An exposed β-strand poses a particular chemical problem: its backbone offers hydrogen bonds that look much alike along its length, so a binder must also recognize the mixed nonpolar and charged side chains around it. The site here, on a FAS1-like dehydratase domain-containing protein, is such a strand, bordered by helices and loops. All structures and outcomes described below are computed predictions, and none comes from an experiment.

Target sequence: MALDPSVVGTIIPGHEALVEPGRLRFFAQAIGETNPIYGDVEAAKAAGHRDLVVPPTFLFCLDMEKPDPFALVRSLKIDMRYVLHGEQSFEYHALAYAGDTLAYNGKVTDVYSKKNGALDFLVRTAEVTRDGELIARLTNTLVVRNPKAQK

Starting minibinder, 92 residues: VRRVVPRASDDGVSLTLEVRRRGAAESDSVVITVALTPESMREASRLVPELVSSGEVDFLRISANFDDDDDDFSDAAFAARQAAFARLGLPL

This is the structural model for those sequences.
């Protein structure tokens, strides 16, 4: 079933997230990141940063810290068994660091289909700010498979 | 001078870096697309803080995306794509 175009413009409830150094270190370790600026404060400072640097993909994890991160998908009656990432993008304007509080504000920006309705796409964009100043823009595209439509 | 490197696609997921120098027109962005691998992601992780903190760029965009040139829609192909995203800290 194709996604309803009227969902474009839907506001995703905003939230704030604290960048905790323990989480940064664990994340870097879990993804195999070995650059010391992501796990060693003194190495980060020696490289000219004020604290541990947020790794490029970590901002996605903080976006998922809202109370009900799957509320939109559920309201659209999307079956999570058939959901996968199509795109995740991070447009950086500044770096984030341990100790920062980041505000997330997002919305649905597009829906479309490909392969004669076999694939539906849901595009969400979020702005990430620190004290009102832009840190990054995130874009996520979920792909929903419709196996019955492909036949 | 802007340089575009041909994309290599192993599992249908690409990693793209786009850099726009401060003061440059949008058409002057440098865009590099490679296969998404642990190696290419580690290179991106090295470059992002250096370029963003340099004071010389307007922004840096890093993207992992589905390669829509790939017609393989089998369960195995989709699982491989999701494993690639999960290695970046992007599980579903």
């Amino acid at each position: 079933m194709a996604l309803d175009p009227s969902v474009v413009g839907t506001i995703i409830p905003g939230h704030e997230a604290l960048v905790e150094p323990g989480r940064l270190r664990f994340f870097a370790q879990a993804i195999g990141e070995t650059n010391p600026i992501y796990g060693d404060v003194e190495a980060a400072k020696a490289a000219g940063h004020r604290d541990l640097v947020v790794p490029p993909t970590f901002l996605f994890c903080l976006d998922m810290e809202k109370p009900d991160p799957f509320a939109l998908v559920r309201s659209l009656k999307i079956d999570m068994r058939y959901v996968l990432h199509g795109e995740q993008s991070f447009e950086y304007h500044a770096l984030a660091y341990a100790g920062d509080t980041l505000a997330y504000n997002g919305k649905v920006t597009d829906v479309y289909s490909k392969k004669n309705g076999a694939l539906d796409f849901l595009v969400r964009t979020a702005e990430v700010t620190r004290d009102g100043e832009l840190i990054a823009r995130l874009t996520n595209t979920l792909v929903v498979r419709n196996p019955k439509a492909q036949k | 001078v802007r340089r575009v490197v041909p994309r290599a696609s192993d599992d249908g997921v690409s990693l793209t870096l786009e850099v726009r120098r401060r003061g440059a027109a949008e058409s002057d962005s440098v865009v590099i697309t490679v296969a998404l691998t642990p190696e290419s992601m580690r290179e991106a992780s090295r470059l992002v803080p250096e370029l963003v903190s340099s004071g010389e760029v307007d922004f840096l965009r890093i993207s992992a995306n589905f390669d829509d040139d790939d017609d393989d829609f089998s369960d195995a192909a989709f699982a491989a794509r999701q494993a690639a995203f999960a290695r970046l800290g992007l599980p579903l």

At the start, the binder's third strand and the loop after it run along target Gly86 to Tyr92, with binder Leu60 paired to target Tyr92. Binder helix 1 lies against target Pro56 and Leu95, while helix 2 and the tail cover target Leu84 and His85. Each mutant is made from the best design so far and compared with it.

S53T adds a methyl group to a helix 1 serine that only grazes target His49 and Leu95. Predicted binding is essentially unchanged, so serine stays. The threonine rests against target Leu95, but this small addition is probably too peripheral to matter.

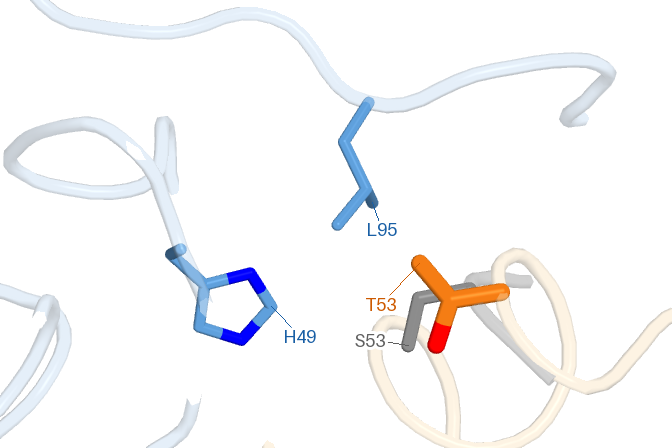
S53T beside target His49 and Leu95, with the old side chain in gray, the new one in orange and target residues in blue. Only one of the repeated predictions is pictured each time, with dashes for its possible hydrogen bonds; some don't hold up in repeat predictions, and the text doesn't count them.

D71A removes a loop carboxylate that forms a salt bridge with target Lys115. The mutant is predicted to bind more tightly and becomes the best design so far. The alanine has no lasting contact of its own, but the strand pairing changes: binder Asp58 replaces Leu60 opposite target Tyr92, and binder Leu60 now pairs with target Phe90. This alignment, called the register, has slipped by two residues, and binder Arg22 and Val57 reach target His93. The rearrangement may underlie the gain, though the contacts do not show why a loop mutation would cause it.

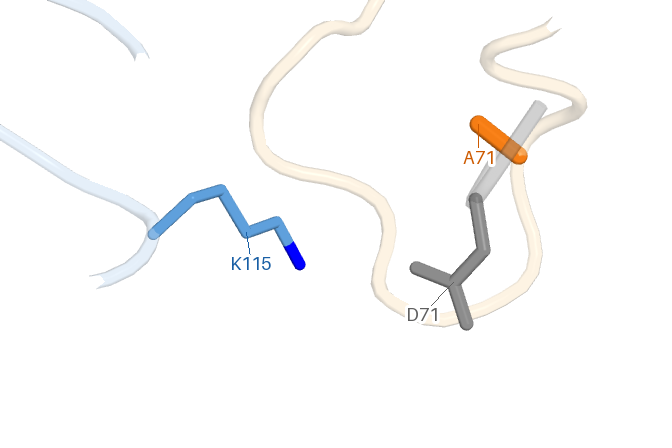
D71A shown with target Lys115.

With Ala71 carried forward, F66L alters a loop phenylalanine nestled among target Leu84, Gly86, Leu119, Phe121 and Val143. The predicted effect is neutral, and phenylalanine is retained. Of those partners, leucine reaches only Phe121 and Val143, which suggests that partial nonpolar coverage of this patch is enough.

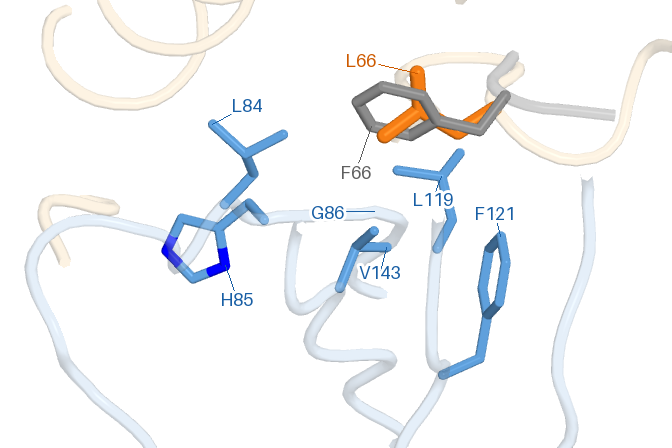
F66L among target Leu84, His85, Gly86, Leu119, Phe121 and Val143.

A64S adds a hydroxyl just past the binder's third strand, where alanine lies against target Gly86 and shares a backbone hydrogen bond with it. The result is a predicted loss. Serine bonds to the backbone of target Gln88 instead, and binder Ser63 loses its hydrogen bond to target Glu87. Close approach to the glycine may require a very small side chain.

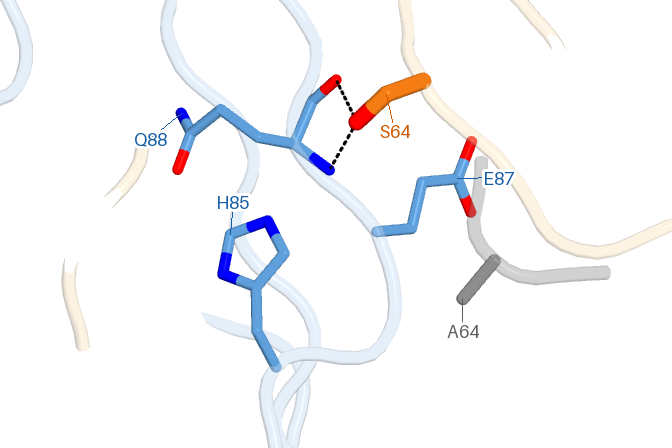
A64S near target His85, Glu87 and Gln88, with the old binder overlaid on the new pose.

In helix 2, F85Q puts an amide in place of a ring that leans on target His85. This mutation is predicted to destabilize the complex. Glutamine still touches the histidine and adds a hydrogen bond to its backbone, but the binder shifts and its strand returns to the starting register. The new polar bond seems a poor substitute for a broad nonpolar face.

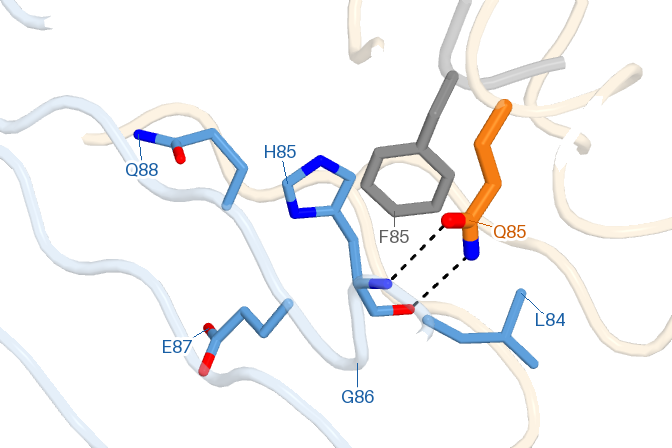
F85Q alongside the target stretch from Leu84 to Gln88.

A64H places an imidazole ring where the binder's alanine meets target Gly86. The mutant is predicted to bind more weakly. Histidine pairs with the backbone of target Gln88 and lies against target Phe90, with the strand in its starting register. Both serine and histidine leave the glycine, supporting the inference that little more than a methyl group fits there.

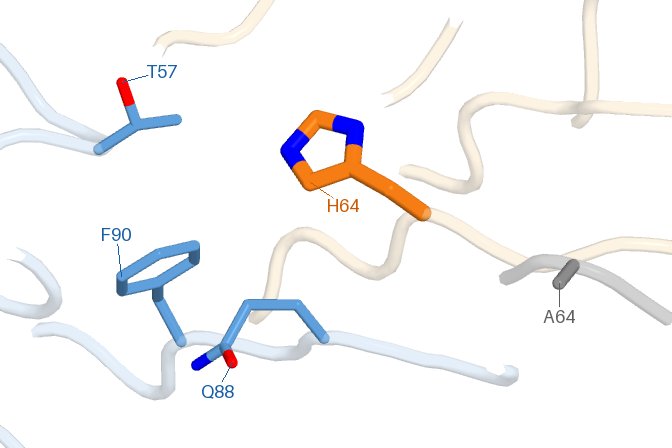
A64H near target Thr57, Gln88 and Phe90, with the old binder overlaid on the new pose.

S29D introduces a charge at a binder loop position with no persistent target contact. Predicted binding stays about level, and the mutation is not kept. Aspartate makes no lasting contact either, yet binder Leu60 again pairs with target Tyr92. Since the starting register can return without a penalty, its return alone cannot explain the losses in other mutants.

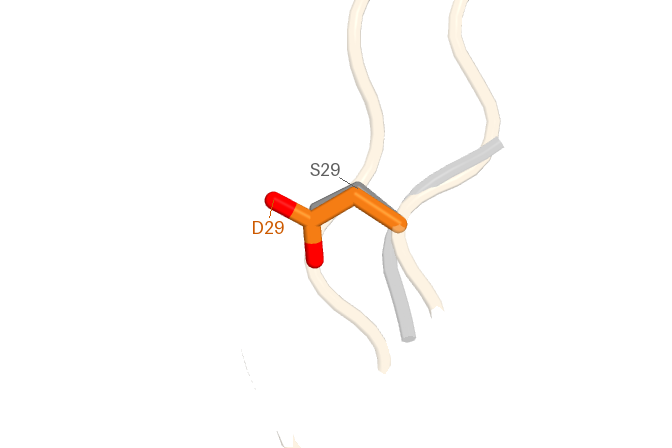
S29D, with no target residue near enough to be drawn.

F85K replaces the helix 2 ring beside target His85 with a flexible, positively charged chain. A large predicted loss follows. Lysine maintains contact with the histidine, but the binder's pose moves. Taken with the glutamine mutant, this suggests that the position favors a nonpolar surface, and that a charge is especially costly to draw out of water here.

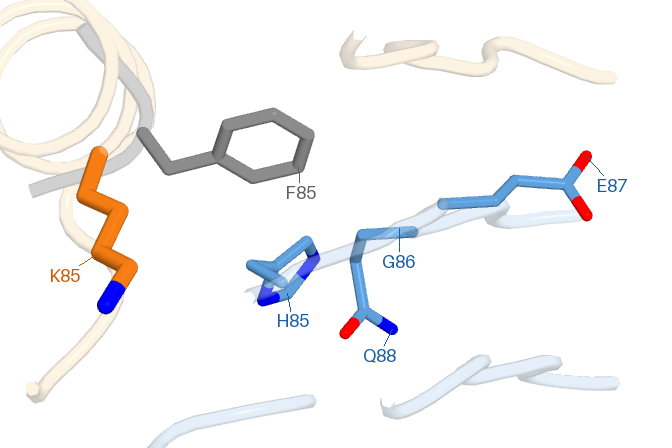
F85K with target His85, Gly86, Glu87 and Gln88.

On the third strand, F59R substitutes arginine for a phenylalanine lying against target Glu91. The predicted effect is negative. Arginine touches the same glutamate without forming a salt bridge, so neighboring opposite charges do not guarantee an ion pair. The aromatic ring may pack better across the strands or better support the binder's own sheet.

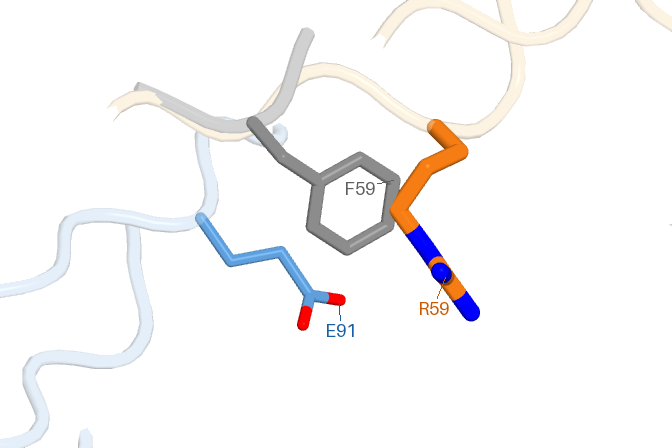
F59R beside target Glu91, with the old binder overlaid on the new pose.

D69G strips the side chain from a loop aspartate that only brushes target Lys115. Binding is predicted to weaken. Glycine remains at the fringe of the lysine, while binder Arg61 loses its salt bridge to target Glu87 and binder Phe66 parts from target Phe121. Added backbone freedom may loosen the loop and the contacts that lead into it.

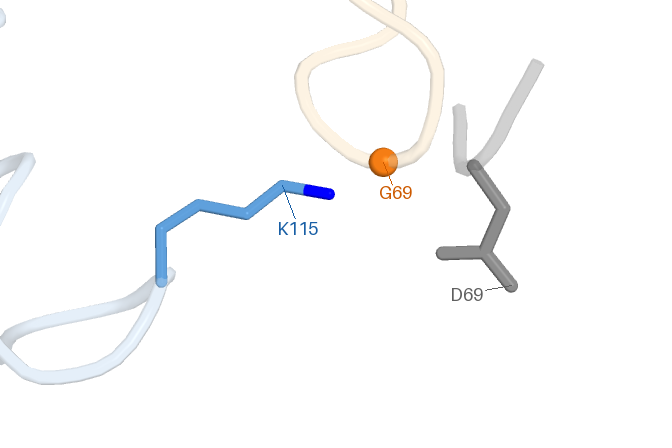
D69G shown with target Lys115.

G89T gives a branched side chain to the loop glycine after helix 2, which lies just within reach of target Phe27, Ile31, Phe60 and Cys61. The mutation is predicted to destabilize the complex severely. Threonine contacts target Phe60, but the whole binder shifts. Glycine probably permits a turn or a close approach that threonine cannot, even with nonpolar target surface nearby.

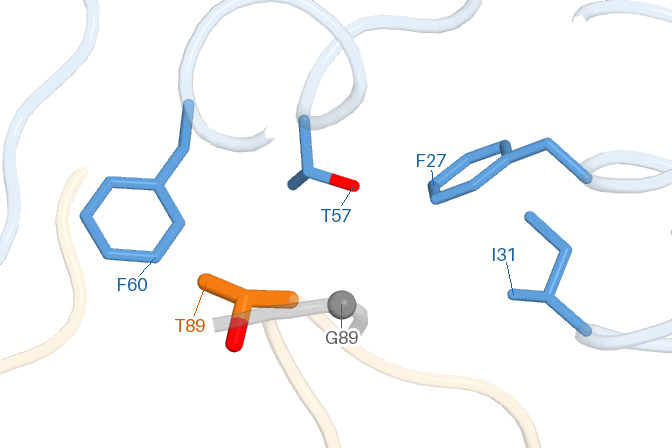
G89T among target Phe27, Ile31, Thr57 and Phe60.

D75E lengthens the helix 2 aspartate that forms a salt bridge with target Arg145. Here the outcome is a predicted loss. Glutamate preserves the bridge, so the local contact does not explain the result. The extra methylene may worsen the geometry or make the side chain more costly to hold still.

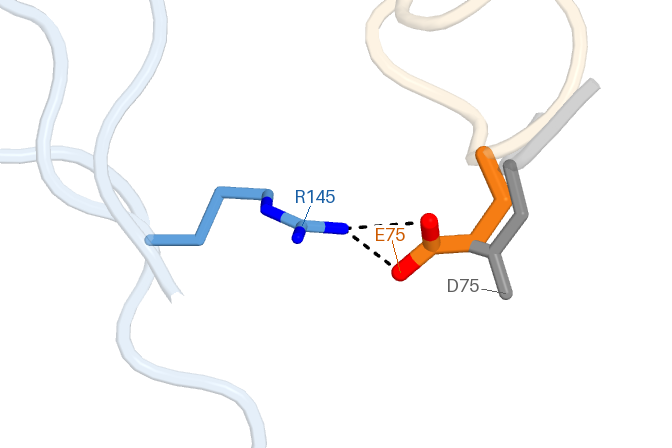
D75E facing target Arg145.

At the binder's C-terminus, L92Y changes a leucine that spans target Val83, Leu84 and His85. This mutant is predicted to bind more weakly. Tyrosine holds on to the histidine alone, suggesting that a long, rigid ring fits this nonpolar spot less well than a compact aliphatic chain.

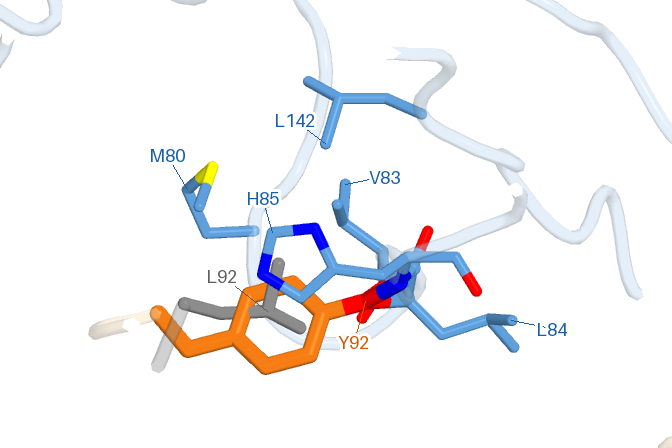
L92Y with target Met80, Val83, Leu84, His85 and Leu142.

D58L exchanges a charged side chain for a nonpolar one where the third strand's backbone bonds to target Tyr92. There is no clear predicted gain or loss, and aspartate stays. Leucine keeps the backbone bond and adds packing against the tyrosine, while binder Asp67 trades a salt bridge with target Lys114 for a hydrogen bond to target Tyr112. Either the changes offset each other or this position contributes mainly through its backbone.

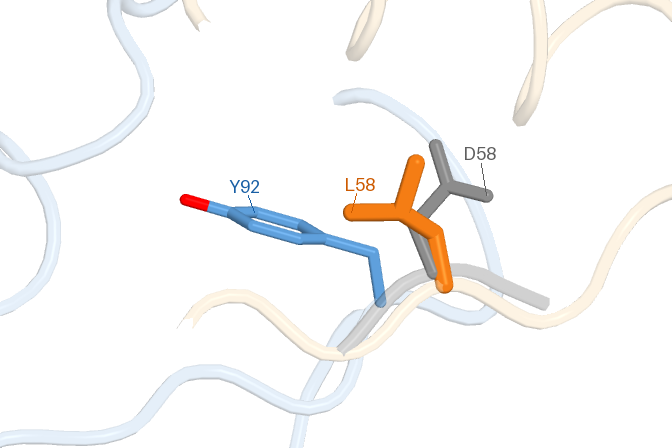
D58L next to target Tyr92.

L60K puts a charge on the third strand, where leucine both pairs with the backbone of target Phe90 and presses against that residue. The predicted effect is strongly negative. Lysine moves to target Tyr92, touching it and bonding to its backbone. A likely reason is that the nonpolar surroundings of the phenylalanine cannot compensate a lysine for losing its water.

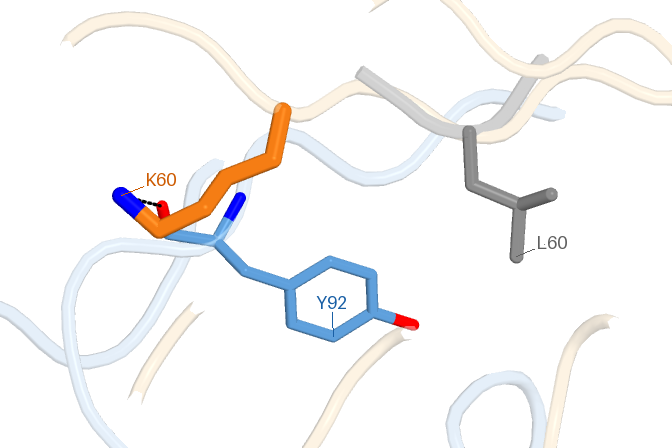
L60K beside target Tyr92, with the old binder overlaid on the new pose.

P49N replaces a helix 1 proline that sits against target Ile37 and Leu95. The mutation is predicted to stabilize the complex, making this the best design so far. Asparagine hydrogen-bonds to target Glu33, makes a backbone-mediated bond with target Tyr38, and lies against that tyrosine and target Pro56. It takes over the hydrogen bonds of binder Ser45, as though the helix had slid by a turn, and binder Arg42 and Arg46 now reach target Gly32. The benefit may come from the polar amide, from restoring the helical backbone NH that proline lacks, or from both.

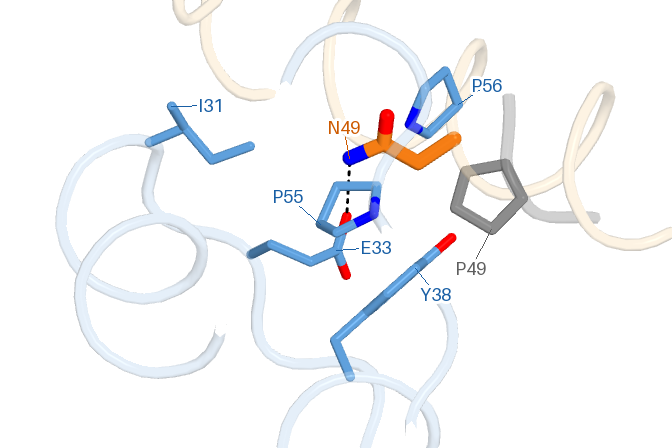
P49N among target Ile31, Glu33, Tyr38, Pro55 and Pro56, with the old binder overlaid on the new pose.

On the D71A+P49N background, F59Y adds a hydroxyl to the strand phenylalanine, which lies across target Ser89 and Glu91. Predicted binding is much the same, so phenylalanine remains. Tyrosine keeps the same partners. Set beside the arginine mutant, this suggests that the ring is the useful feature and the hydroxyl is simply tolerated.

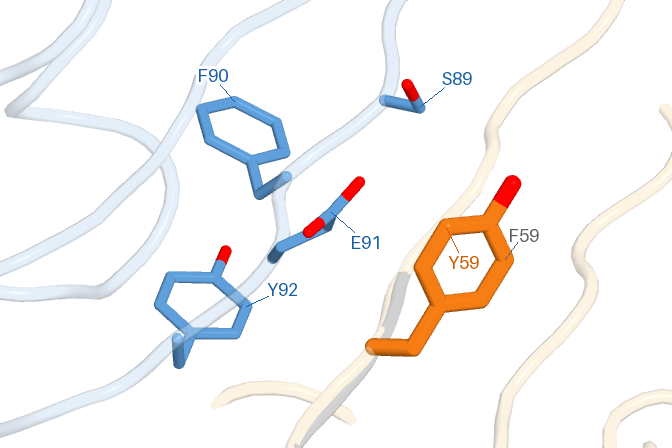
F59Y along target Ser89, Phe90, Glu91 and Tyr92.

The best design overall is D71A+P49N, which has a confidently modelled interface and is predicted to bind far more tightly than the starting design.

Final sequence: VRRVVPRASDDGVSLTLEVRRRGAAESDSVVITVALTPESMREASRLVNELVSSGEVDFLRISANFDDDDADFSDAAFAARQAAFARLGLPL

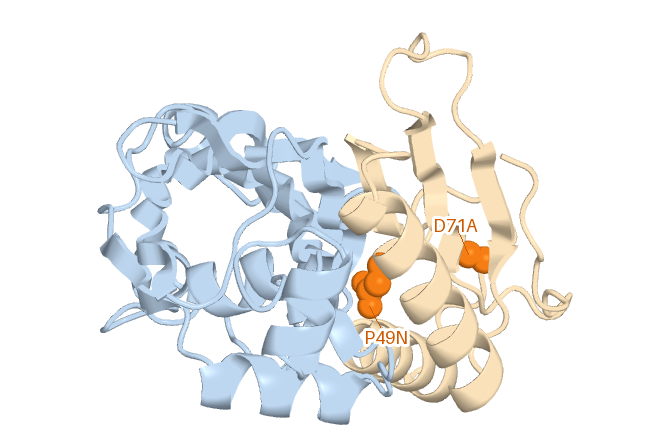
The final complex, with the target in pale blue, the binder in pale orange and the side chains changed by D71A+P49N as orange spheres.

For this target, the predictions favor a binder strand paired along target Gly86 to Tyr92 through the backbones of binder Asp58, Leu60, Ile62 and Ala64. On that stretch they prefer a nonpolar side chain at 60 against target Phe90, an aromatic ring at 59 and a very small residue at 64. Binder position 58 accepts aspartate or leucine, and 66 accepts phenylalanine or leucine.

On one flank, they favor binder Asn49 bonding to target Glu33 and Tyr38. On the other, they favor binder Phe85 against target His85, binder Leu92 over target Val83 and Leu84, and the short binder Asp75 opposite target Arg145. Binder Phe78, Gln82 and Leu90 also line this side, though no mutant tests them. In the binder's loops, the preferences are glycine at 89, aspartate over glycine at 69, and alanine at 71 even at the price of a salt bridge. Above all, the predictions argue against lysine at the nonpolar positions 60 and 85, and against a branched side chain in place of binder Gly89.